User: The nanobody covers a mostly helical surface on a bacterial RNA-binding protein, along with some neighbouring strand and loop residues. Numbering is sequential along each chain, with no antibody scheme.

Target: MKAEPIAKTLEAVFHQICSSQKNQQQVIYEILNSELDEKESRHIQPWDFKDKVLTLRVDSPARMYSLNLKKAKLLKVLQEKAGKDIISEIRLRIGPVKQS

Starting nanobody: QVQLVESGGGLVQAGGSLRLACIASGRTSDIWYMAWFRQAPGKEREFVAAIAWLVGTTYYGESVKGRFTISRDNAKNTVYLQMNRLKPEDTAVYFCAAQVNFSGIPLRPEDYDFWGQGTQVTVSS

Here is the predicted structure of the unmutated complex.
């Protein structure tokens, strides 16, 4: 009994389960969430993923500024785990998120 | 819209093991995370473990880390909790929960939208 987290093999999981656009969208968001801490994840919510562009809704300018500082690193991690042909850009927009 | 049914609870001696299962039905395509929480009499619900539905990233409460393992079988819409080296303090009603409206990594009871009825786990000393 040892089922440790399989986050390290996300690229393999992505190829196995991403047969639909909806699944691709959710997998990308789940990978992103694994790179955020719990507090950050409450202020960054999915908006859209299409044409290789991941769009996130962020609930304040301060959160947007903070996320912009690490956006390039996050994109690199997403590309490493999901594939460069899958995602090419992260875009941020200010908007309401579900109140926590 | 999502119904959750737990099974596998029971009485076990300290040091023993149990495996809980939770079968999800209904609109399971909307699930983001599945989790186990537990509640002992007179206490608040405590986070035990969670798993990201598609990617399988797992999270554990500090009191169970290293002893409990959450896993899932998406083909069966089932999440499992393997509980090893059980202690009397693990005695509680264990609840399965599902998040369908993403609001962040869901480590709190209020982060979950649907709940099972619970299954009793009793660990004798």

Model: Binder CDR1 and CDR2 lie along the target helix bearing Q26, V27 and E30, while CDR3 reaches toward target N33, E38, S41 and R42. All structures and outcomes here are computed, not measured, however plausible they look. Each design is compared with the baseline, the best so far.

User: Binder I105 rests against target N33, E38 and S41, and its backbone hydrogen-bonds to S41. I can only afford designs that improve binding. Does I105R qualify?

Model: It doesn't; predicted binding goes down. The arginine turns to target K98 and hydrogen-bonds to its backbone. Binder G104 gains a bond to target N33, but the isoleucine's contacts go, as does binder L107's with target E38. The compact hydrophobic side chain probably fits better.

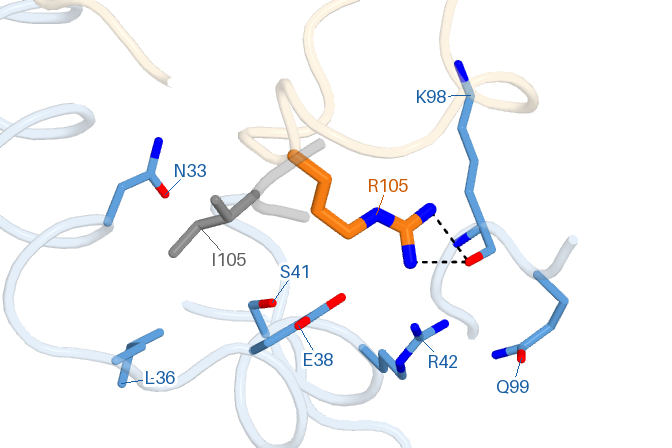
I105R near target N33, E38, S41 and K98, with the old side chain gray, the new one orange and target residues blue. Here and below, any dashes link polar atoms that lie close in one sampled model; only those that persist from model to model count as bonds in the text.

User: Binder G56 in CDR2 only grazes target E30. Is G56L favourable or unfavourable?

Model: Strongly unfavourable in the prediction, with no reliable placement of the binder. The loop may need glycine's small size or backbone freedom.

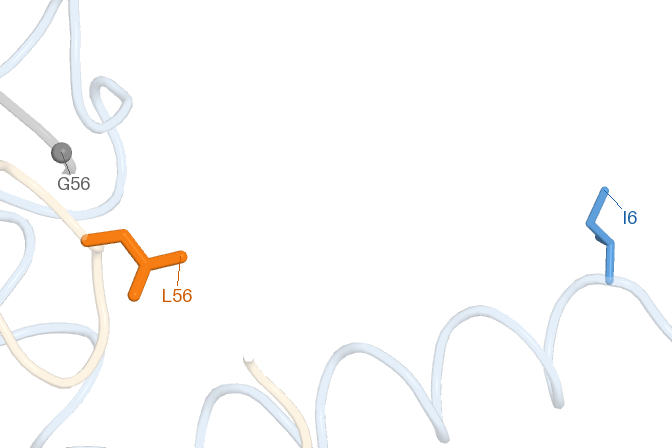
G56L with target I6.

User: Binder D30 in CDR1 brushes target K22. Does D30L help, hurt or make no difference?

Model: It is predicted to be neutral. Leucine makes no lasting target contact, so this position seems peripheral.

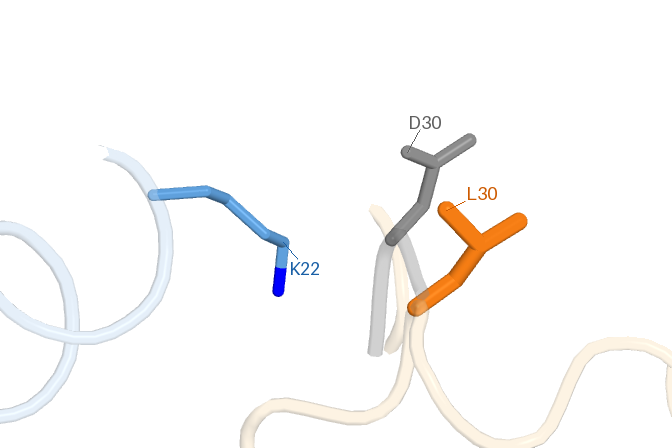
D30L with target K22.

User: Binder F102 lies against target N33, Q45 and P46. What does F102M do to affinity?

Model: It sharply reduces predicted affinity, and the pose becomes uncertain. Flexible methionine probably cannot replace a flat, rigid ring against proline and the neighbouring amides.

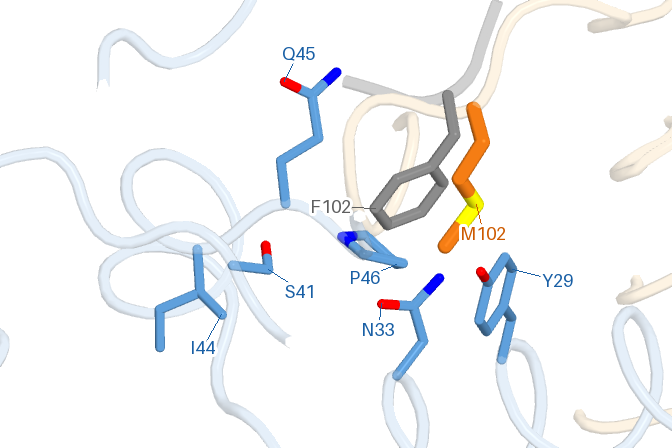
F102M with target Y29, N33, Q45 and P46.

User: Binder A52 touches target E30, and binder S103 touches target K98. Which binds more strongly, A52K+S103D or the baseline?

Model: The baseline, by a wide predicted margin. Both new charges look complementary on paper, yet no dependable complex emerges. Lysine may be too large for alanine's space, but either replacement could be responsible.

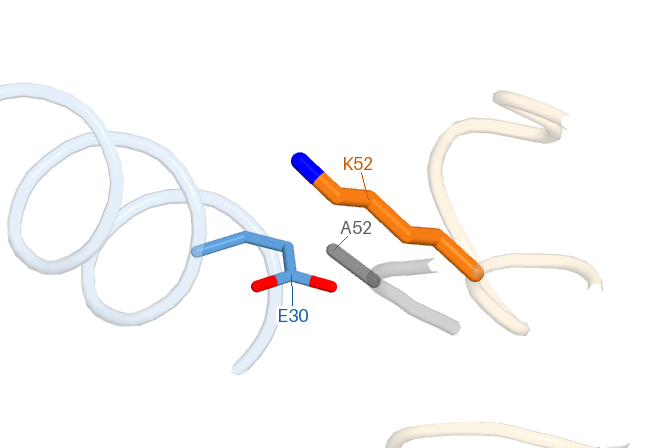
A52K with target E30.

User: Back to binder I105, against target N33, E38 and S41. Does I105Y qualify as an improvement?

Model: It doesn't; predicted binding falls steeply, with no trustworthy pose. Like the arginine result, this suggests a site better suited to a compact aliphatic group than a larger, more polar one.

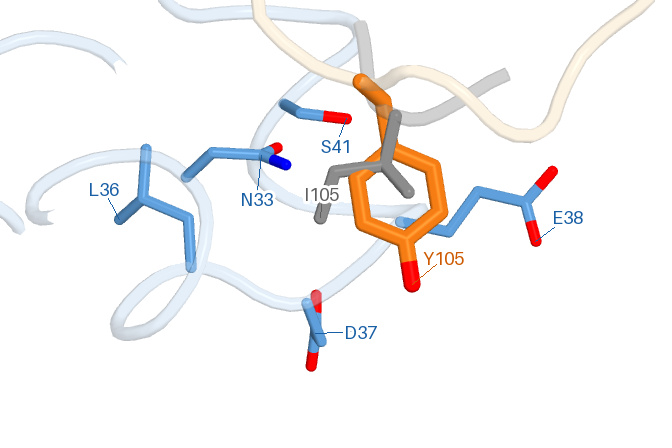
I105Y with target N33, D37, E38 and S41.

User: Binder R108 lies against target R42, two positive charges close together. Is R108Q favourable?

Model: It is predicted to be very unfavourable, and the binder has no settled position. Arginines can stack despite their charge, so removing an apparent repulsion may cost useful packing.

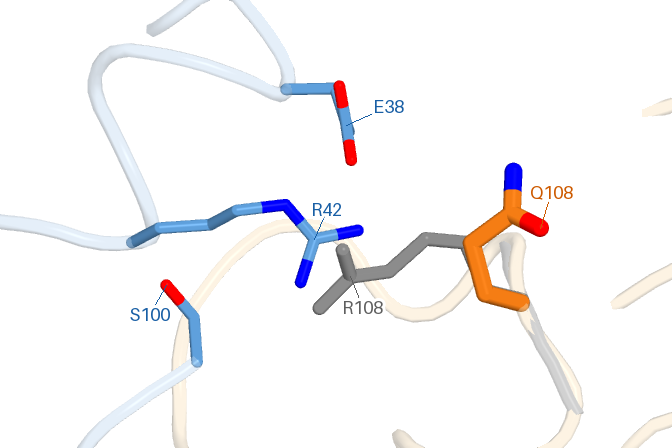
R108Q laid onto the baseline pose, with target E38, R42 and S100.

User: Binder W32 in CDR1 leans on target Q26 and Y29. How do you rate W32R?

Model: It helps in the prediction and becomes the baseline. Arginine loses target Y29 and sits near the like charge of K22, but keeps contact with Q26 and adds a hydrogen bond to it. This polar patch may prefer something less bulky and hydrophobic than tryptophan.

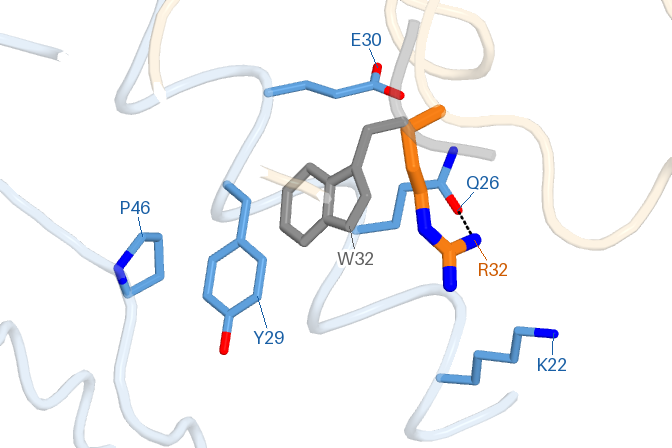
W32R with target K22, Q26 and Y29.

User: In this baseline, binder D30 forms a salt bridge with target K22. What does D30E do to affinity?

Model: It leaves predicted affinity about the same. Glutamate holds no steady contact, so the bridge seems to contribute little. R32 and D30 stay.

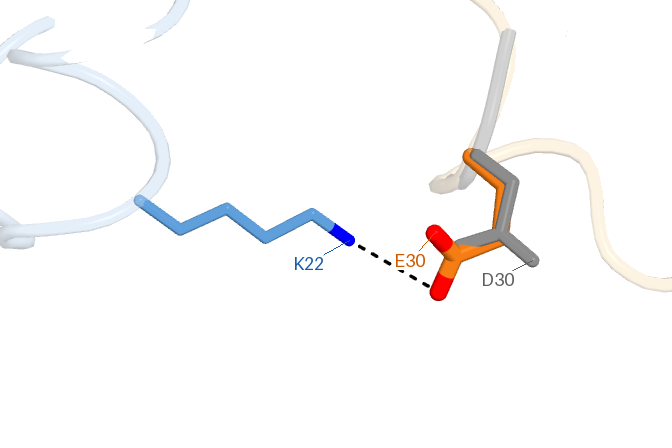
D30E with target K22.

User: Binder I31 hydrogen-bonds to target Q26 through its backbone. How does I31L rank against the baseline?

Model: They look equivalent in the prediction, so I31 stays. The bond persists, as expected for one that does not use the side chain.

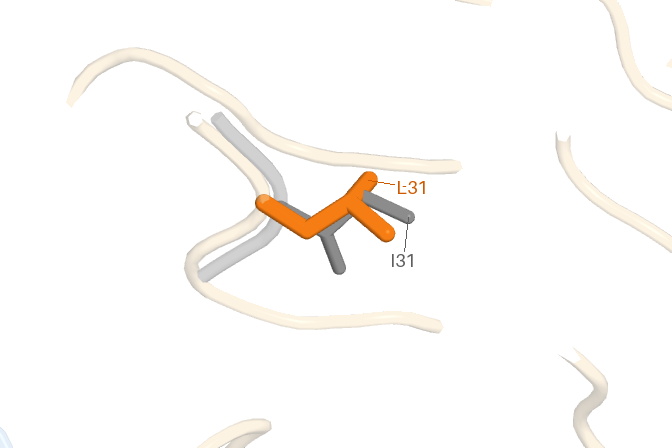
I31L, with no target residue near enough to be drawn.

User: Binder G104 makes only glancing contact with target N33 and S41. Does G104L earn a place in my budget?

Model: It doesn't; predicted binding drops heavily. Leucine touches target L32, N33, S41, I44 and P46, and its backbone bonds to S41. However, binder I105 loses its own bond to S41, and binder T57 leaves target S34. The added bulk probably pushes the binder out of register, despite the new contacts.

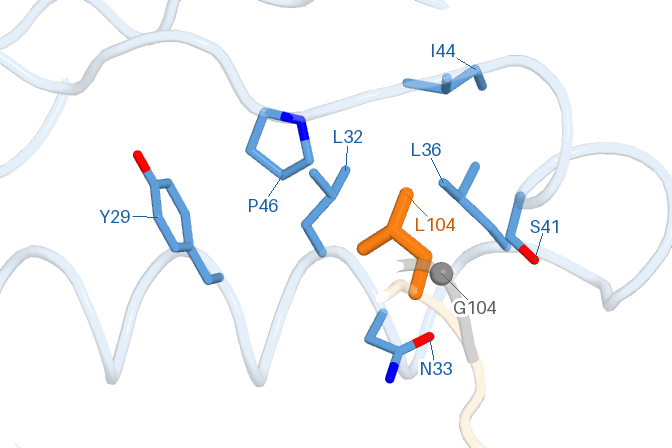
G104L with target L32, N33, S41, I44 and P46.

User: Binder N101 in CDR3 has no persistent target contact. Is N101R favourable or unfavourable?

Model: Favourable, as predicted, so R101 joins R32 in the baseline. The arginine has no persistent contact either, leaving the gain unexplained by the interface.

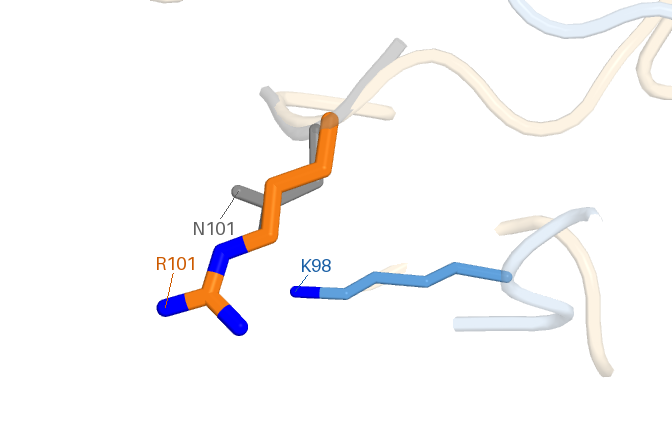
N101R with target K98.

User: Binder S103 now has no steady partner, while I105 touches target N33, D37, E38 and S41. Rate S103R+I105R.

Model: It hurts predicted binding. Binder R103 reaches target Q99. Binder R105 hydrogen-bonds to the backbone of target N33, S34 and L36, lies against D37 and E38, and keeps its backbone bond to S41. Those bonds may not repay the cost of burying a charge, though this design cannot separate the replacements.

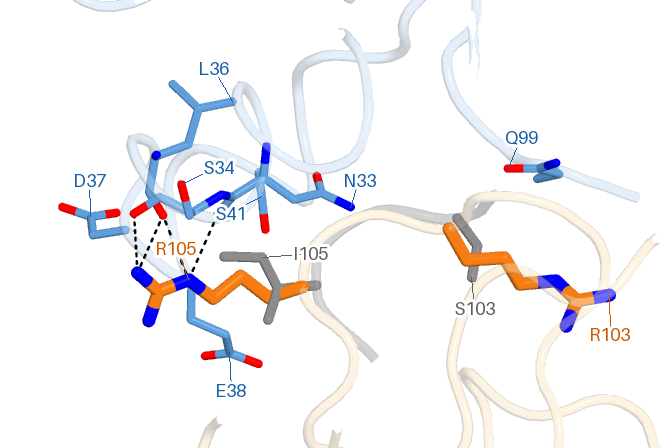
S103R+I105R with target N33, S34, L36, D37, E38 and Q99.

User: Binder D30 pairs with target K22. Binder L54 touches target I17, N23, Q26 and V27, with a backbone bond to E30. What does D30F+L54I do to affinity?

Model: It reduces predicted affinity. Binder F30 rests against target K22 without a salt bridge, and I54 keeps leucine's contacts except N23. New contacts elsewhere, including binder V55 with target L10, do not compensate. Since position 30 tolerates other replacements, isoleucine's earlier branching is a suspect, but the pairing leaves that open.

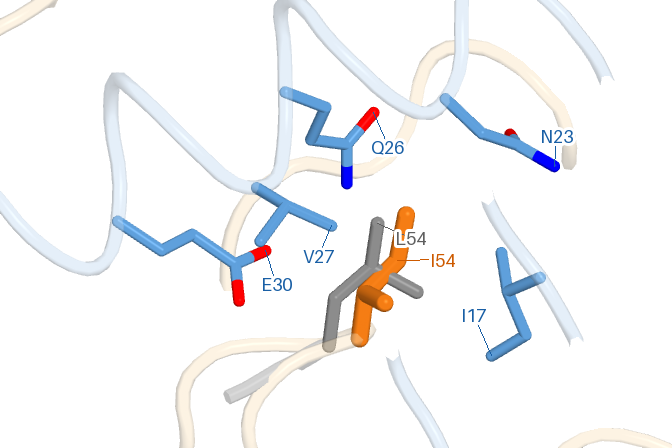
L54I with target I17, N23, Q26, V27 and E30.

User: Take I105R alone on the current baseline, where the isoleucine meets target N33, D37, E38 and S41. Which binds more strongly?

Model: The baseline is predicted to. Arginine again bonds to the backbone of target N33, S34 and L36, and its own backbone bonds to S41 and R42. Binder G104 gains a bond to target N33, and binder D111 a salt bridge to target R42. Even so, polar contacts seem a poor trade for isoleucine's fit.

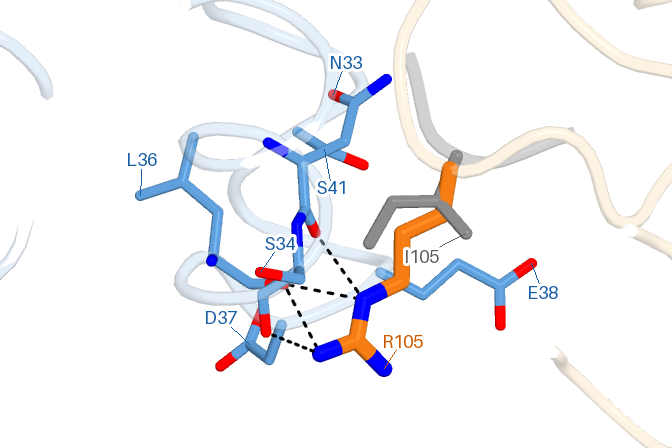
I105R with target N33, S34, L36, D37, E38 and S41.

User: Binder V55 sits against target V27 and E30, with a backbone bond to E30. Does V55T qualify for the budget?

Model: It doesn't; predicted binding falls a long way, and no convincing pose remains. Threonine has nearly valine's shape, so the likely problem is a hydroxyl facing a hydrophobic patch.

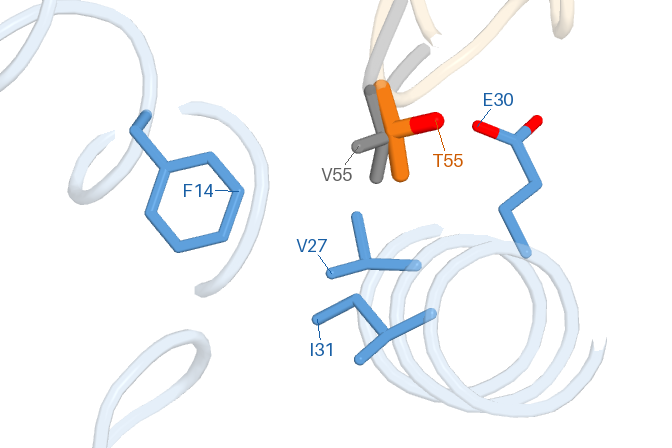
V55T laid onto the baseline pose, with target F14, V27, E30 and I31.

User: Binder Y33 hydrogen-bonds to target N33, and binder Y59 skims target N33 and S34. Is Y33F+Y59S favourable?

Model: It is strongly unfavourable in the prediction, and the binder cannot be placed reliably. Phenylalanine lacks the hydrogen-bonding hydroxyl, while serine removes a ring that may support CDR2. Either loss, or both, could matter.

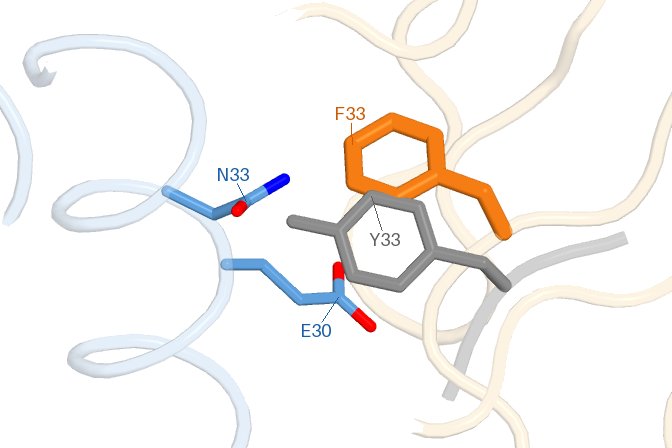
Y33F with target E30 and N33.

User: Binder R32 touches and hydrogen-bonds to target Q26, while R101 has no steady contact. Does R32Y+R101N help or hurt?

Model: It helps predicted binding and becomes the baseline. Binder Y32 rests on target Q26 without the hydrogen bond, and N101 grazes target K98. In CDR3, F102 gains contact with target N33, S103 bonds to N33 through its backbone, and R108 bonds to the backbone of target Q99. Tyrosine may offer a well-sized, partly polar ring that lets the loops settle, though this comparison changes two positions.

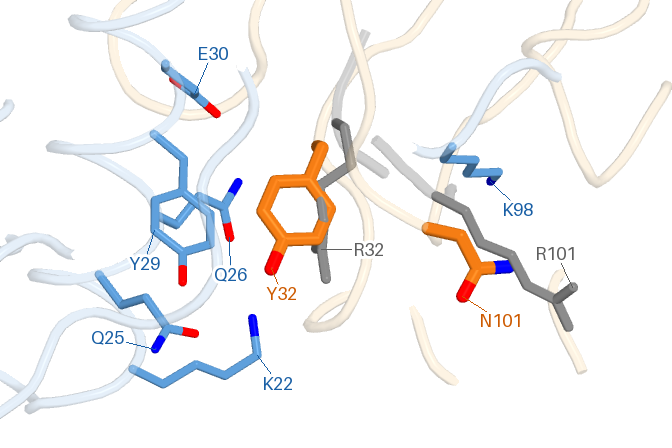
R32Y+R101N with target K22, Q26, Y29 and K98.

User: Which design is best overall?

Model: That last one: QVQLVESGGGLVQAGGSLRLACIASGRTSDIYYMAWFRQAPGKEREFVAAIAWLVGTTYYGESVKGRFTISRDNAKNTVYLQMNRLKPEDTAVYFCAAQVNFSGIPLRPEDYDFWGQGTQVTVSS

With N101 restored, it differs from the start only by W32Y. That single replacement gives a large predicted improvement, and the interface is modelled with confidence.

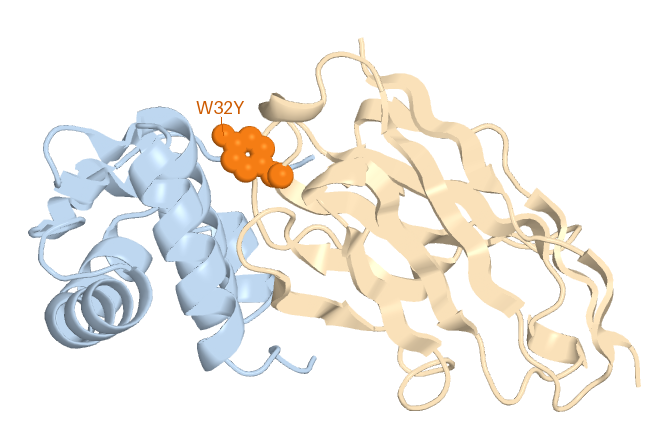
The final complex, target pale blue and binder pale orange, with the side chain that differs from the start as orange spheres.

User: So what does this target want from a binder?

Model: Against target Q26, the predictions favour tyrosine at binder position 32, with arginine also preferred to tryptophan. Around target V27 and E30, they favour hydrophobic V55 and backbone hydrogen bonds from binder residues 53 to 55, with G56 intact. Binder A52, L54 and Y33, which bonds to target N33, also look worth keeping, though each is changed only in a pair.

In CDR3, they favour an aromatic F102 against target Y29, N33 and P46, a tiny G104, a compact aliphatic I105 beside target E38 and S41, and R108 against target R42. Binder positions 30 and 31 look more tolerant.

They disfavour bulk at either glycine, a polar group at binder position 55, and arginine or tyrosine at 105. Extra contacts or neatly matched charges do not by themselves improve predicted binding on this surface.